Fitting a minibinder to an acidic surface on a DUF1380 protein

An acidic protein surface is comfortable in water. A binder that covers it must replace the hydrogen bonds it takes away from carboxylates and backbone, while finding whatever nonpolar surface lies between them. This is the problem posed by our target, a DUF1380 domain-containing protein from Erwiniaceae, of which the sequence here may be a single domain.

Target sequence: MYGTVNTLCARLLQRHNADEMISLIIWTKEDVLAVLDDDSVTEAQAAEILAQIEGIDGYHEYGVGEETLRAMLENVRESARAEREVRVTAGTLERIARLAGEYIRREEAEGGEGAARRHFPLELDALEAVRKLVM

Starting minibinder, 93 residues: GRDEALRTAEELKRLIRKIKDRRLRHAALVVLEQTTNKFENGRISPGHFYESLVRIAESLLDRLRRRGADDDDIRVAREVERYARAAYRRFLR

Here is the predicted structure of the unmutated complex.
Amino acid sequence: MYGTVNTLCARLLQRHNADEMISLIIWTKEDVLAVLDDDSVTEAQAAEILAQIEGIDGYHEYGVGEETLRAMLENVRESARAEREVRVTAGTLERIARLAGEYIRREEAEGGEGAARRHFPLELDALEAVRKLVM
Amino acid sequence: GRDEALRTAEELKRLIRKIKDRRLRHAALVVLEQTTNKFENGRISPGHFYESLVRIAESLLDRLRRRGADDDDIRVAREVERYARAAYRRFLR
């Protein structure tokens, strides 16, 4: 479970008898930062990782090790990079679009009509959008 | 289509759980769940989903080898890789 202290306290009382003996392993943003021990990790990245810990299968049984937090950090960073806007020349983008178009034609030749849409719908949408801008 | 892709991910989770190295097992399961969530939310294409499953299997095997994992874990990780590659080949047909 993930949330504010007040929310989690309420949820514990809903799931457990007040006299039930339990053991808790509590993670904070500071714990994520400490395990990663990497000055380049921002508090925002650590907070996003923290929010995702609840979804980890078996984390209560096995704990969360450095290898797991590294994988989560890389995923968070990849998502952030993908959302960045960058400036590219139209010529550079056009060259990339032509190569992508060759790949799409090859997919259609090998997989038959509709293969590109089935396999890579998001990339085909992106290619179409780029073509409207530069071609 | 989508149902088969999700069944592939569930079978990979089942196979990965046989890995005895707890930290590498757990890391692989985390990456697999993150990747599956991206696919379910429409963030990655089916082709890239299957490519990612293969990469997860390859990374797990490579990391187990670097840690000197026993033969049982290597055998299971190779099975994970074979299953992921077979699923991708079927998808591309």
């Amino acid at each position: 479970m993930y949330g504010t202290v007040n929310t989690l306290c309420a949820r514990l009382l809903q799931r457990h008898n007040a006299d039930e003996m339990i053991s808790l392993i509590i993670w904070t943003k500071e714990d994520v930062l400490a395990v990663l021990d990497d000055d380049s990790v921002t508090e925002a990245q650590a907070a996003e990782i923290l929010a995702q810990i609840e979804g980890i299968d078996g984390y209560h049984e096995y704990g969360v090790g450095e290898e797991t937090l590294r994988a989560m950090l890389e995923n968070v960073r990849e998502s952030a990079r993908a959302e960045r806007e960058v400036r590219v020349t139209a010529g550079t983008l056009e060259r990339i679009a032509r190569l992508a178009g060759e790949y799409i034609r090859r997919e259609e030749a090998e997989g038959g009509e509709g293969a590109a849409r089935r396999h890579f719908p998001l990339e085909l949408d992106a290619l179409e959008a780029v073509r409207k801008l530069v071609m | 289509g989508r149902d088969e892709a999700l069944r592939t991910a569930e079978e990979l989770k089942r196979l990965i759980r046989k890995i005895k190295d707890r930290r590498l097992r757990h890391a692989a399961l985390v990456v697999l769940e993150q990747t599956t969530n991206k696919f379910e939310n429409g963030r990655i294409s089916p082709g890239h989903f299957y490519e990612s499953l293969v990469r997860i299997a390859e990374s797990l095997l490579d990391r187990l080898r670097r840690r000197g994992a026993d033969d049982d874990d290597i055998r299971v990780a190779r099975e994970v890789e074979r299953y992921a590659r077979a699923a991708y080949r079927r998808f591309l047909r």

All structures and binding outcomes below are computed predictions, and none has been measured in an experiment.

The starting binder meets the target in two regions. Its second helix lies across target I56, D57, Y62, E67, T68, M72, N75 and E78. The following loop, the start of helix 3 and the end of helix 4 meet target residues H119 to E123. At each step a script makes one or more replacements in the best binder so far, the incumbent, and the two are compared.

The first step, R22E, ties with the incumbent in predicted binding. In binder helix 2, R22 rests against target Y62, whereas glutamate finds no lasting partner. Binder R17 also loses its salt bridge to target D57, while binder R23 and L24 gain contact with E67. Gains and losses may cancel, and the starting design stays.

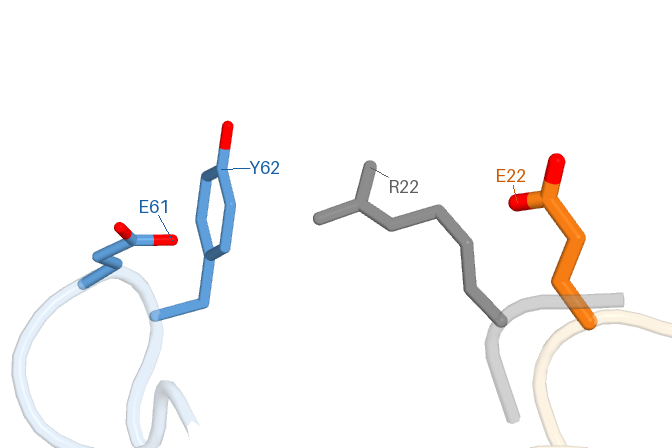
R22E near target E61 and Y62, with the old side chain gray, the new one orange and target residues blue. The close-ups each come from a single predicted structure, whose polar contacts are dashed; only those that persist from model to model count as bonds in the text.

Q34A/R43D seems not to matter for predicted binding. Q34, in helix 2, lies against target M72 and N75, but alanine only grazes N75. In the following loop, R43 brushes target S79 and L122, and aspartate brushes only L122. Neither original side chain appears essential, and the incumbent is kept.

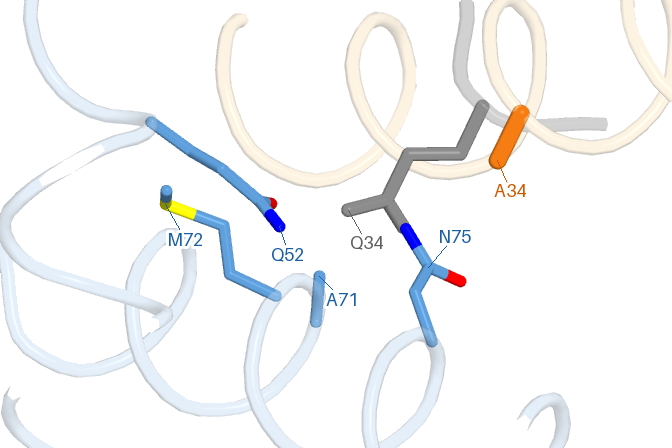
Q34A beside target Q52, A71, M72 and N75.

The E51H variant is predicted to engage the target less strongly than the incumbent. E51, in helix 3, makes only glancing contact with target F120, yet with histidine there the binder has no reliable placement. So faint a contact does not explain the loss. The replacement is dropped.

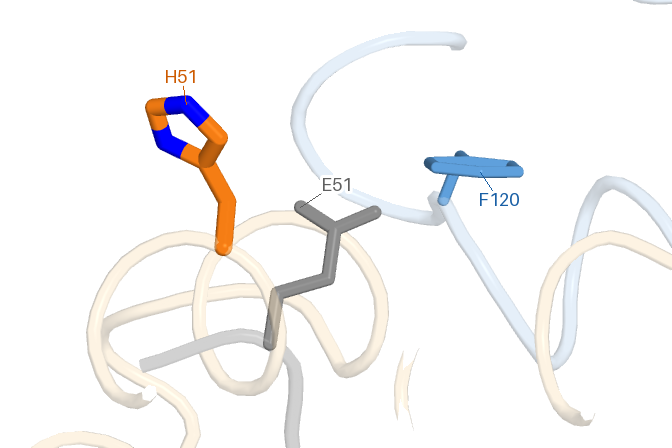
E51H beside target F120.

V30D/K38N appears to compromise predicted binding. Both positions lie in helix 2, where V30 sits against target I56 and T68, and K38 hydrogen-bonds to N75 and forms a salt bridge with E78. The variant cannot be placed with confidence and is discarded. Burying a carboxylate against isoleucine is probably costly, and asparagine lacks lysine's charge and reach, but either change could be responsible.

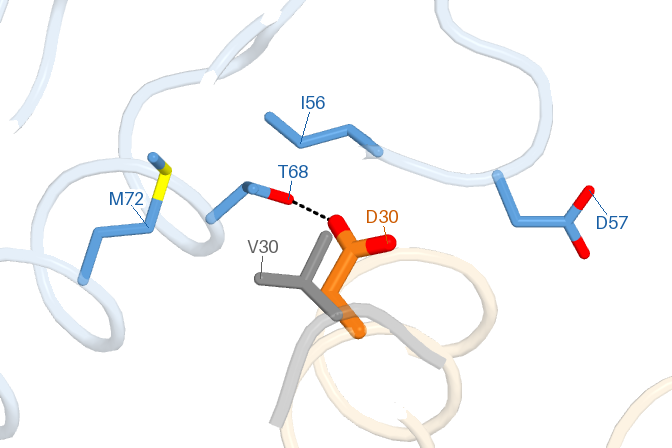
V30D among target I56, D57, T68 and M72.

K18R/E33Q/Q34F greatly strengthens modelled binding. Position 18, in helix 1, has no steady partner before or after. E33 has none either, while Q33 just reaches target D57. F34 retains the glutamine's contacts with target M72 and N75 and adds I56. A ring spanning isoleucine and methionine is a plausible source of the gain, as is removing a negative charge near D57, although neither is tested alone. All three replacements enter the new incumbent.

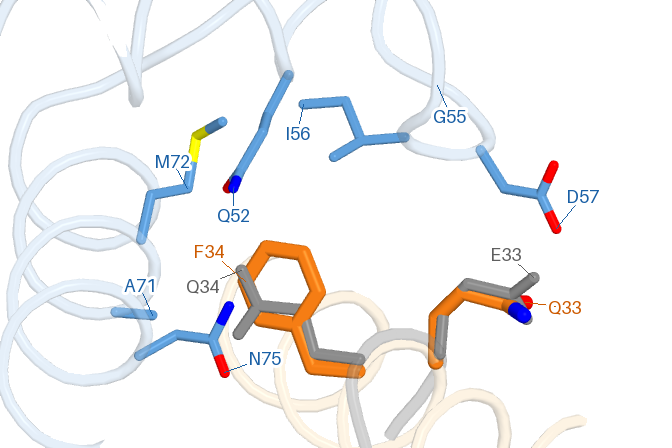
Q34F and E33Q with target Q52, G55, I56, D57, A71, M72 and N75.

With H26R, predicted affinity is lower than the incumbent's. H26, in helix 2, hydrogen-bonds to target T68 and the backbone of D57, and nestles against Y62 and T68. Arginine keeps the backbone bond and touches G58, but gives up Y62 and T68. The fit of the compact ring seems to be worth more than a positive charge, even on this acidic surface, so histidine stays.

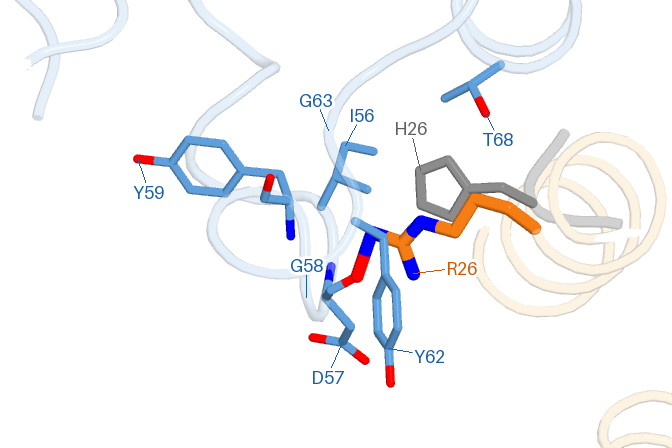
H26R among target D57, G58, Y62 and T68.

Set against the incumbent, K38L/E51D is at a large disadvantage in predicted binding. Leucine can make neither of the lysine's polar links to target N75 and E78, and aspartate shortens a side chain that only skims F120. No dependable complex emerges, and the pair is rejected. The lysine's lost bonds are the obvious suspect, but position 51 has already proved sensitive on its own.

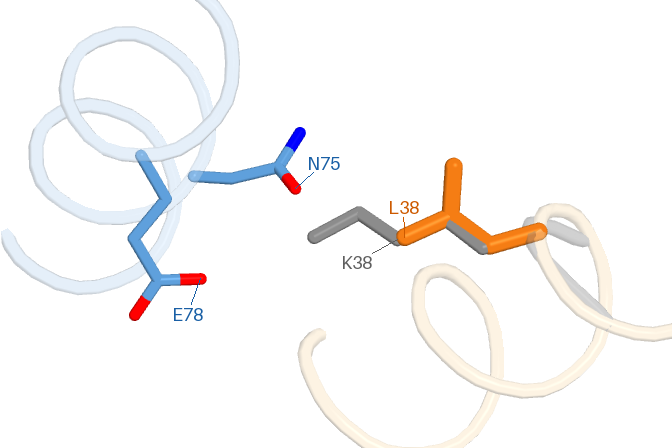
K38L beside target N75 and E78, with the variant laid onto the earlier design's pose.

K13Q/H48F/F91Y seems to hurt predicted binding badly. In the incumbent, K13 of helix 1 forms a salt bridge with target D57, H48 of helix 3 lies against F120 and hydrogen-bonds to E123, and F91 of helix 4 leans on H119. Glutamine removes the charge, phenylalanine cannot donate the hydrogen bond, and tyrosine adds a hydroxyl. With the variant's placement uncertain, the loss cannot be apportioned, and none is kept.

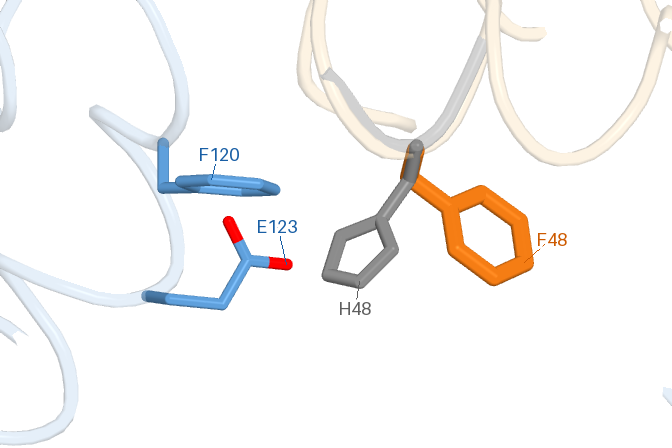
H48F beside target F120 and E123, with the variant laid onto the earlier design's pose.

The H26Y/P46T/G47W variant is expected to engage the target far less strongly than the incumbent. Tyrosine puts a larger ring in the histidine's place between target D57, Y62 and T68. At the start of helix 3, P46 rests on target P121, and G47 makes a backbone-to-backbone hydrogen bond with H119. Tryptophan might obstruct that close approach, but there is no trustworthy model of the complex to show it. The incumbent stands.

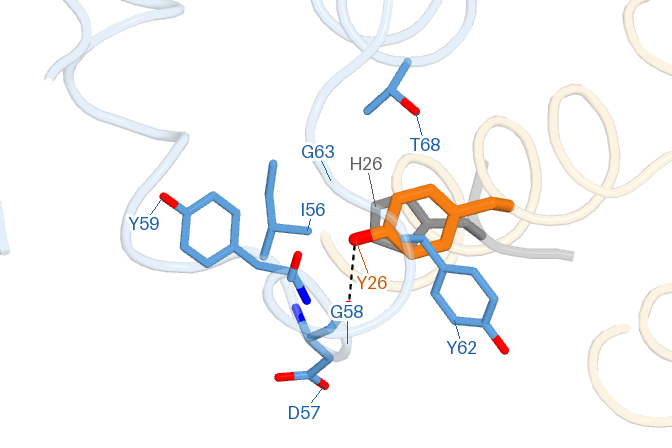
H26Y among target D57, Y62 and T68.

F34N/I44F appears to compromise modelled binding severely. Small, polar asparagine replaces the ring that covers target I56, M72 and N75, while phenylalanine enlarges a loop residue that scarcely reaches L122. The variant finds no convincing position and is set aside. Lost nonpolar packing may contribute, but an earlier design tolerated alanine at 34, so I44F cannot be excused.

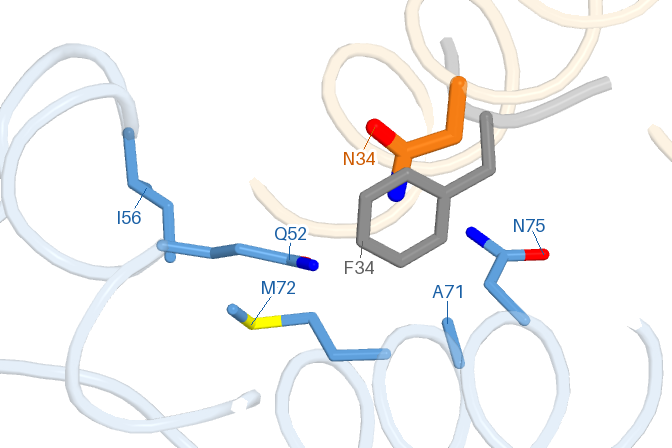
F34N beside target I56, M72 and N75.

K38Y/H48V/L92Y greatly weakens predicted binding. It removes the lysine paired with target E78 and the histidine bonded to E123, and puts a bulkier residue where L92, in helix 4, touches H119. The binding arrangement becomes uncertain, and the variant is dropped. Leaving two target carboxylates without their partners is a reasonable explanation, though unproven.

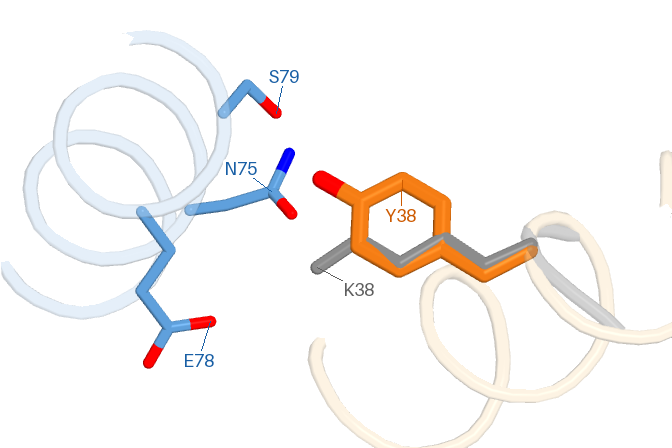
K38Y beside target N75, E78 and S79, with the variant laid onto the earlier design's pose.

For F34Y, computed affinity falls below the incumbent's. Tyrosine still lies against target M72 and N75, and its hydroxyl gains a hydrogen bond to Q52, but contact with I56 disappears. A new hydrogen bond need not be a net gain, since both partners must shed water to form it. Here it apparently fails to repay the lost packing, and phenylalanine stays.

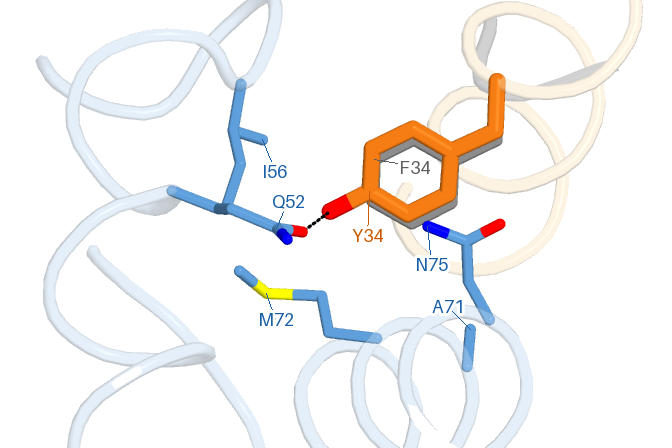
F34Y among target Q52, I56, M72 and N75.

Between H26N/S45F and the incumbent, predicted binding strongly favors the incumbent. Asparagine can hydrogen-bond, but has no ring to lay against target Y62 and T68. S45, in the loop before helix 3, touches target F120 and hydrogen-bonds to E123 and the backbone of L122, bonds that a phenyl group cannot make. The variant has no well-defined placement, perhaps because both regions of the interface are disturbed at once.

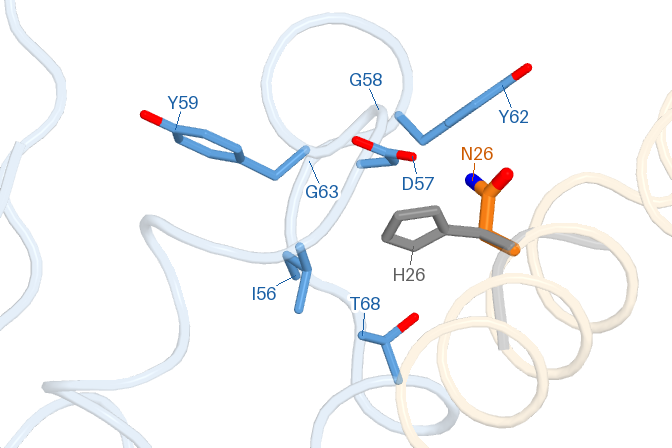
H26N among target D57, Y62 and T68, with the variant laid onto the earlier design's pose.

T8A/L92F seems to hurt computed binding. Position 8, in helix 1, makes no steady contact with either side chain. L92 rests on target H119, whereas F92 only brushes D125, and the whole binder shifts. Binder V30 and V31 gain contact with target M72 and A71, but K38 loses its salt bridge to E78 and H26 its packing on T68. The larger ring may drive the shift, though T8A could act through the fold. Neither is kept.

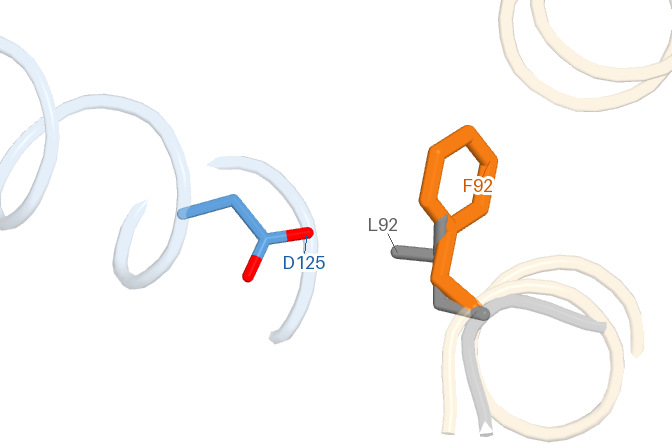
L92F near target D125, with the old binder laid onto the new pose.

The R25M variant is predicted to engage the target far more strongly than the incumbent. This helix 2 position lies against target Y62 both before and after, so the contacts alone do not explain the gain. Methionine's flexible, uncharged side chain plausibly suits an aromatic ring while costing less than arginine to remove from water. The variant becomes the incumbent.

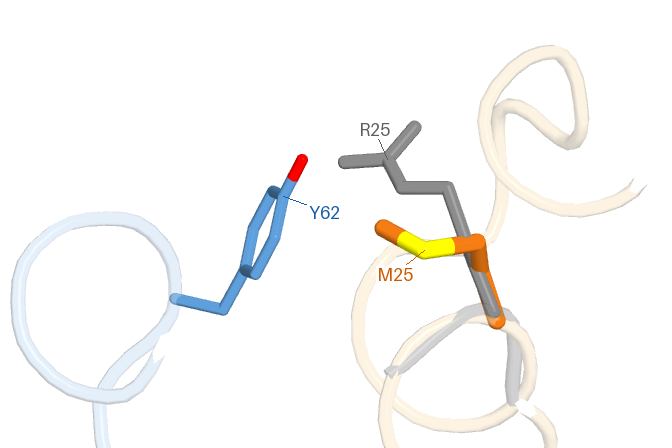
R25M against target Y62.

H26M/G47L appears to compromise predicted binding. Methionine touches target I56 and Y62 but forfeits the histidine's hydrogen bonds to D57 and T68. Leucine reaches target F120 and E123, but the glycine's backbone bond to H119 is gone, as is the salt bridge from binder K38 to E78. Added packing seems a poor exchange for these polar links, and the pair is discarded.

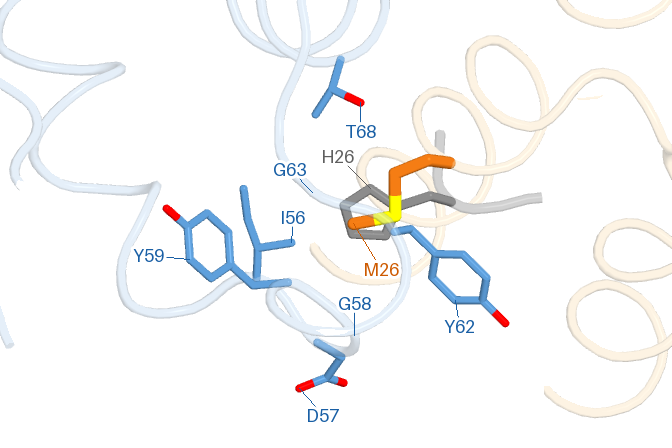
H26M among target I56, D57, Y62 and T68.

R23D/V31A strengthens modelled binding. Both lie in helix 2, where R23 rests against target E67. Aspartate keeps that contact, adds G65 and hydrogen-bonds to the E67 backbone. An acid beside an acid looks unpromising, but E67 is near the start of a helix, where exposed backbone NH groups welcome a carboxylate. Alanine at 31 gives up only a faint touch on target A71. Elsewhere, binder R63 gains a salt bridge to E67 and Q33 settles on I56, while H48 loses its hold on F120 and E123. The replacements are not separated, and both are carried forward.

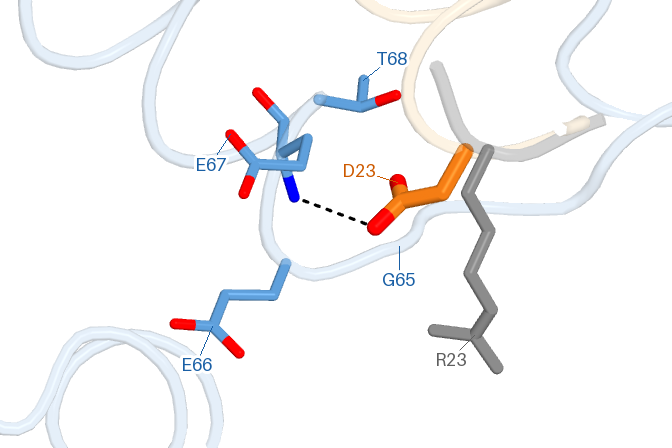
R23D beside target G65, E66, E67 and T68.

With K13R, predicted affinity is similar to the incumbent's. Although this helix 1 lysine paired with target D57 in an earlier design, it now has no steady partner, and neither does arginine. Exchanging one unengaged positive charge for another understandably does little, and lysine stays.

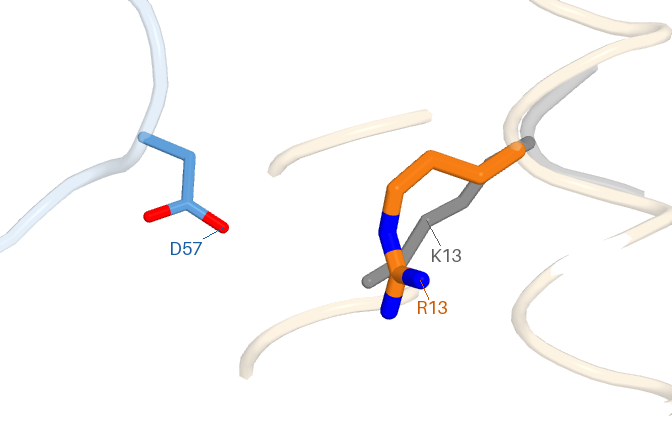
K13R near target D57.

The best design is therefore K18R/R23D/R25M/V31A/E33Q/Q34F. It is predicted to bind far better than the starting design, with a confidently modelled interface.

Final sequence: GRDEALRTAEELKRLIRRIKDRDLMHAALVALQFTTNKFENGRISPGHFYESLVRIAESLLDRLRRRGADDDDIRVAREVERYARAAYRRFLR

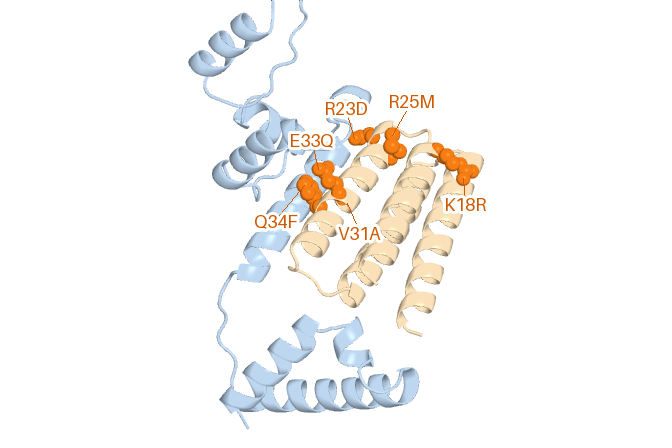
The final complex, with the target pale blue, the binder pale orange and side chains that differ from the start shown as orange spheres.

The predictions favor a binder whose second helix covers the target's nonpolar patches with uncharged side chains: methionine at 25 on Y62, valine at 30 on I56, and phenylalanine at 34 on M72 and N75. Between them, they favor polar groups that fit particular partners. Histidine at 26 bonds to T68 and the backbone of D57 and G63, glutamine at 33 to the backbone of G55 and D57, and aspartate at 23 to the backbone of E67. Binder K38 and R63 supply positive charges for target E78 and E67. In the second region, the favored designs keep small S45, P46 and G47 close against target H119 to E123, with F91 and L92 resting on H119.

The clearest things to avoid, each predicted to weaken binding on its own, are arginine at 26, tyrosine at 34 and histidine at 51. Evidence from combined replacements also argues, less firmly, against an acid at 30, loss of the lysine at 38, and added bulk at 45, 47 or 92. On this acidic target, the predictions reward close packing and satisfied hydrogen bonds more consistently than positive charge alone.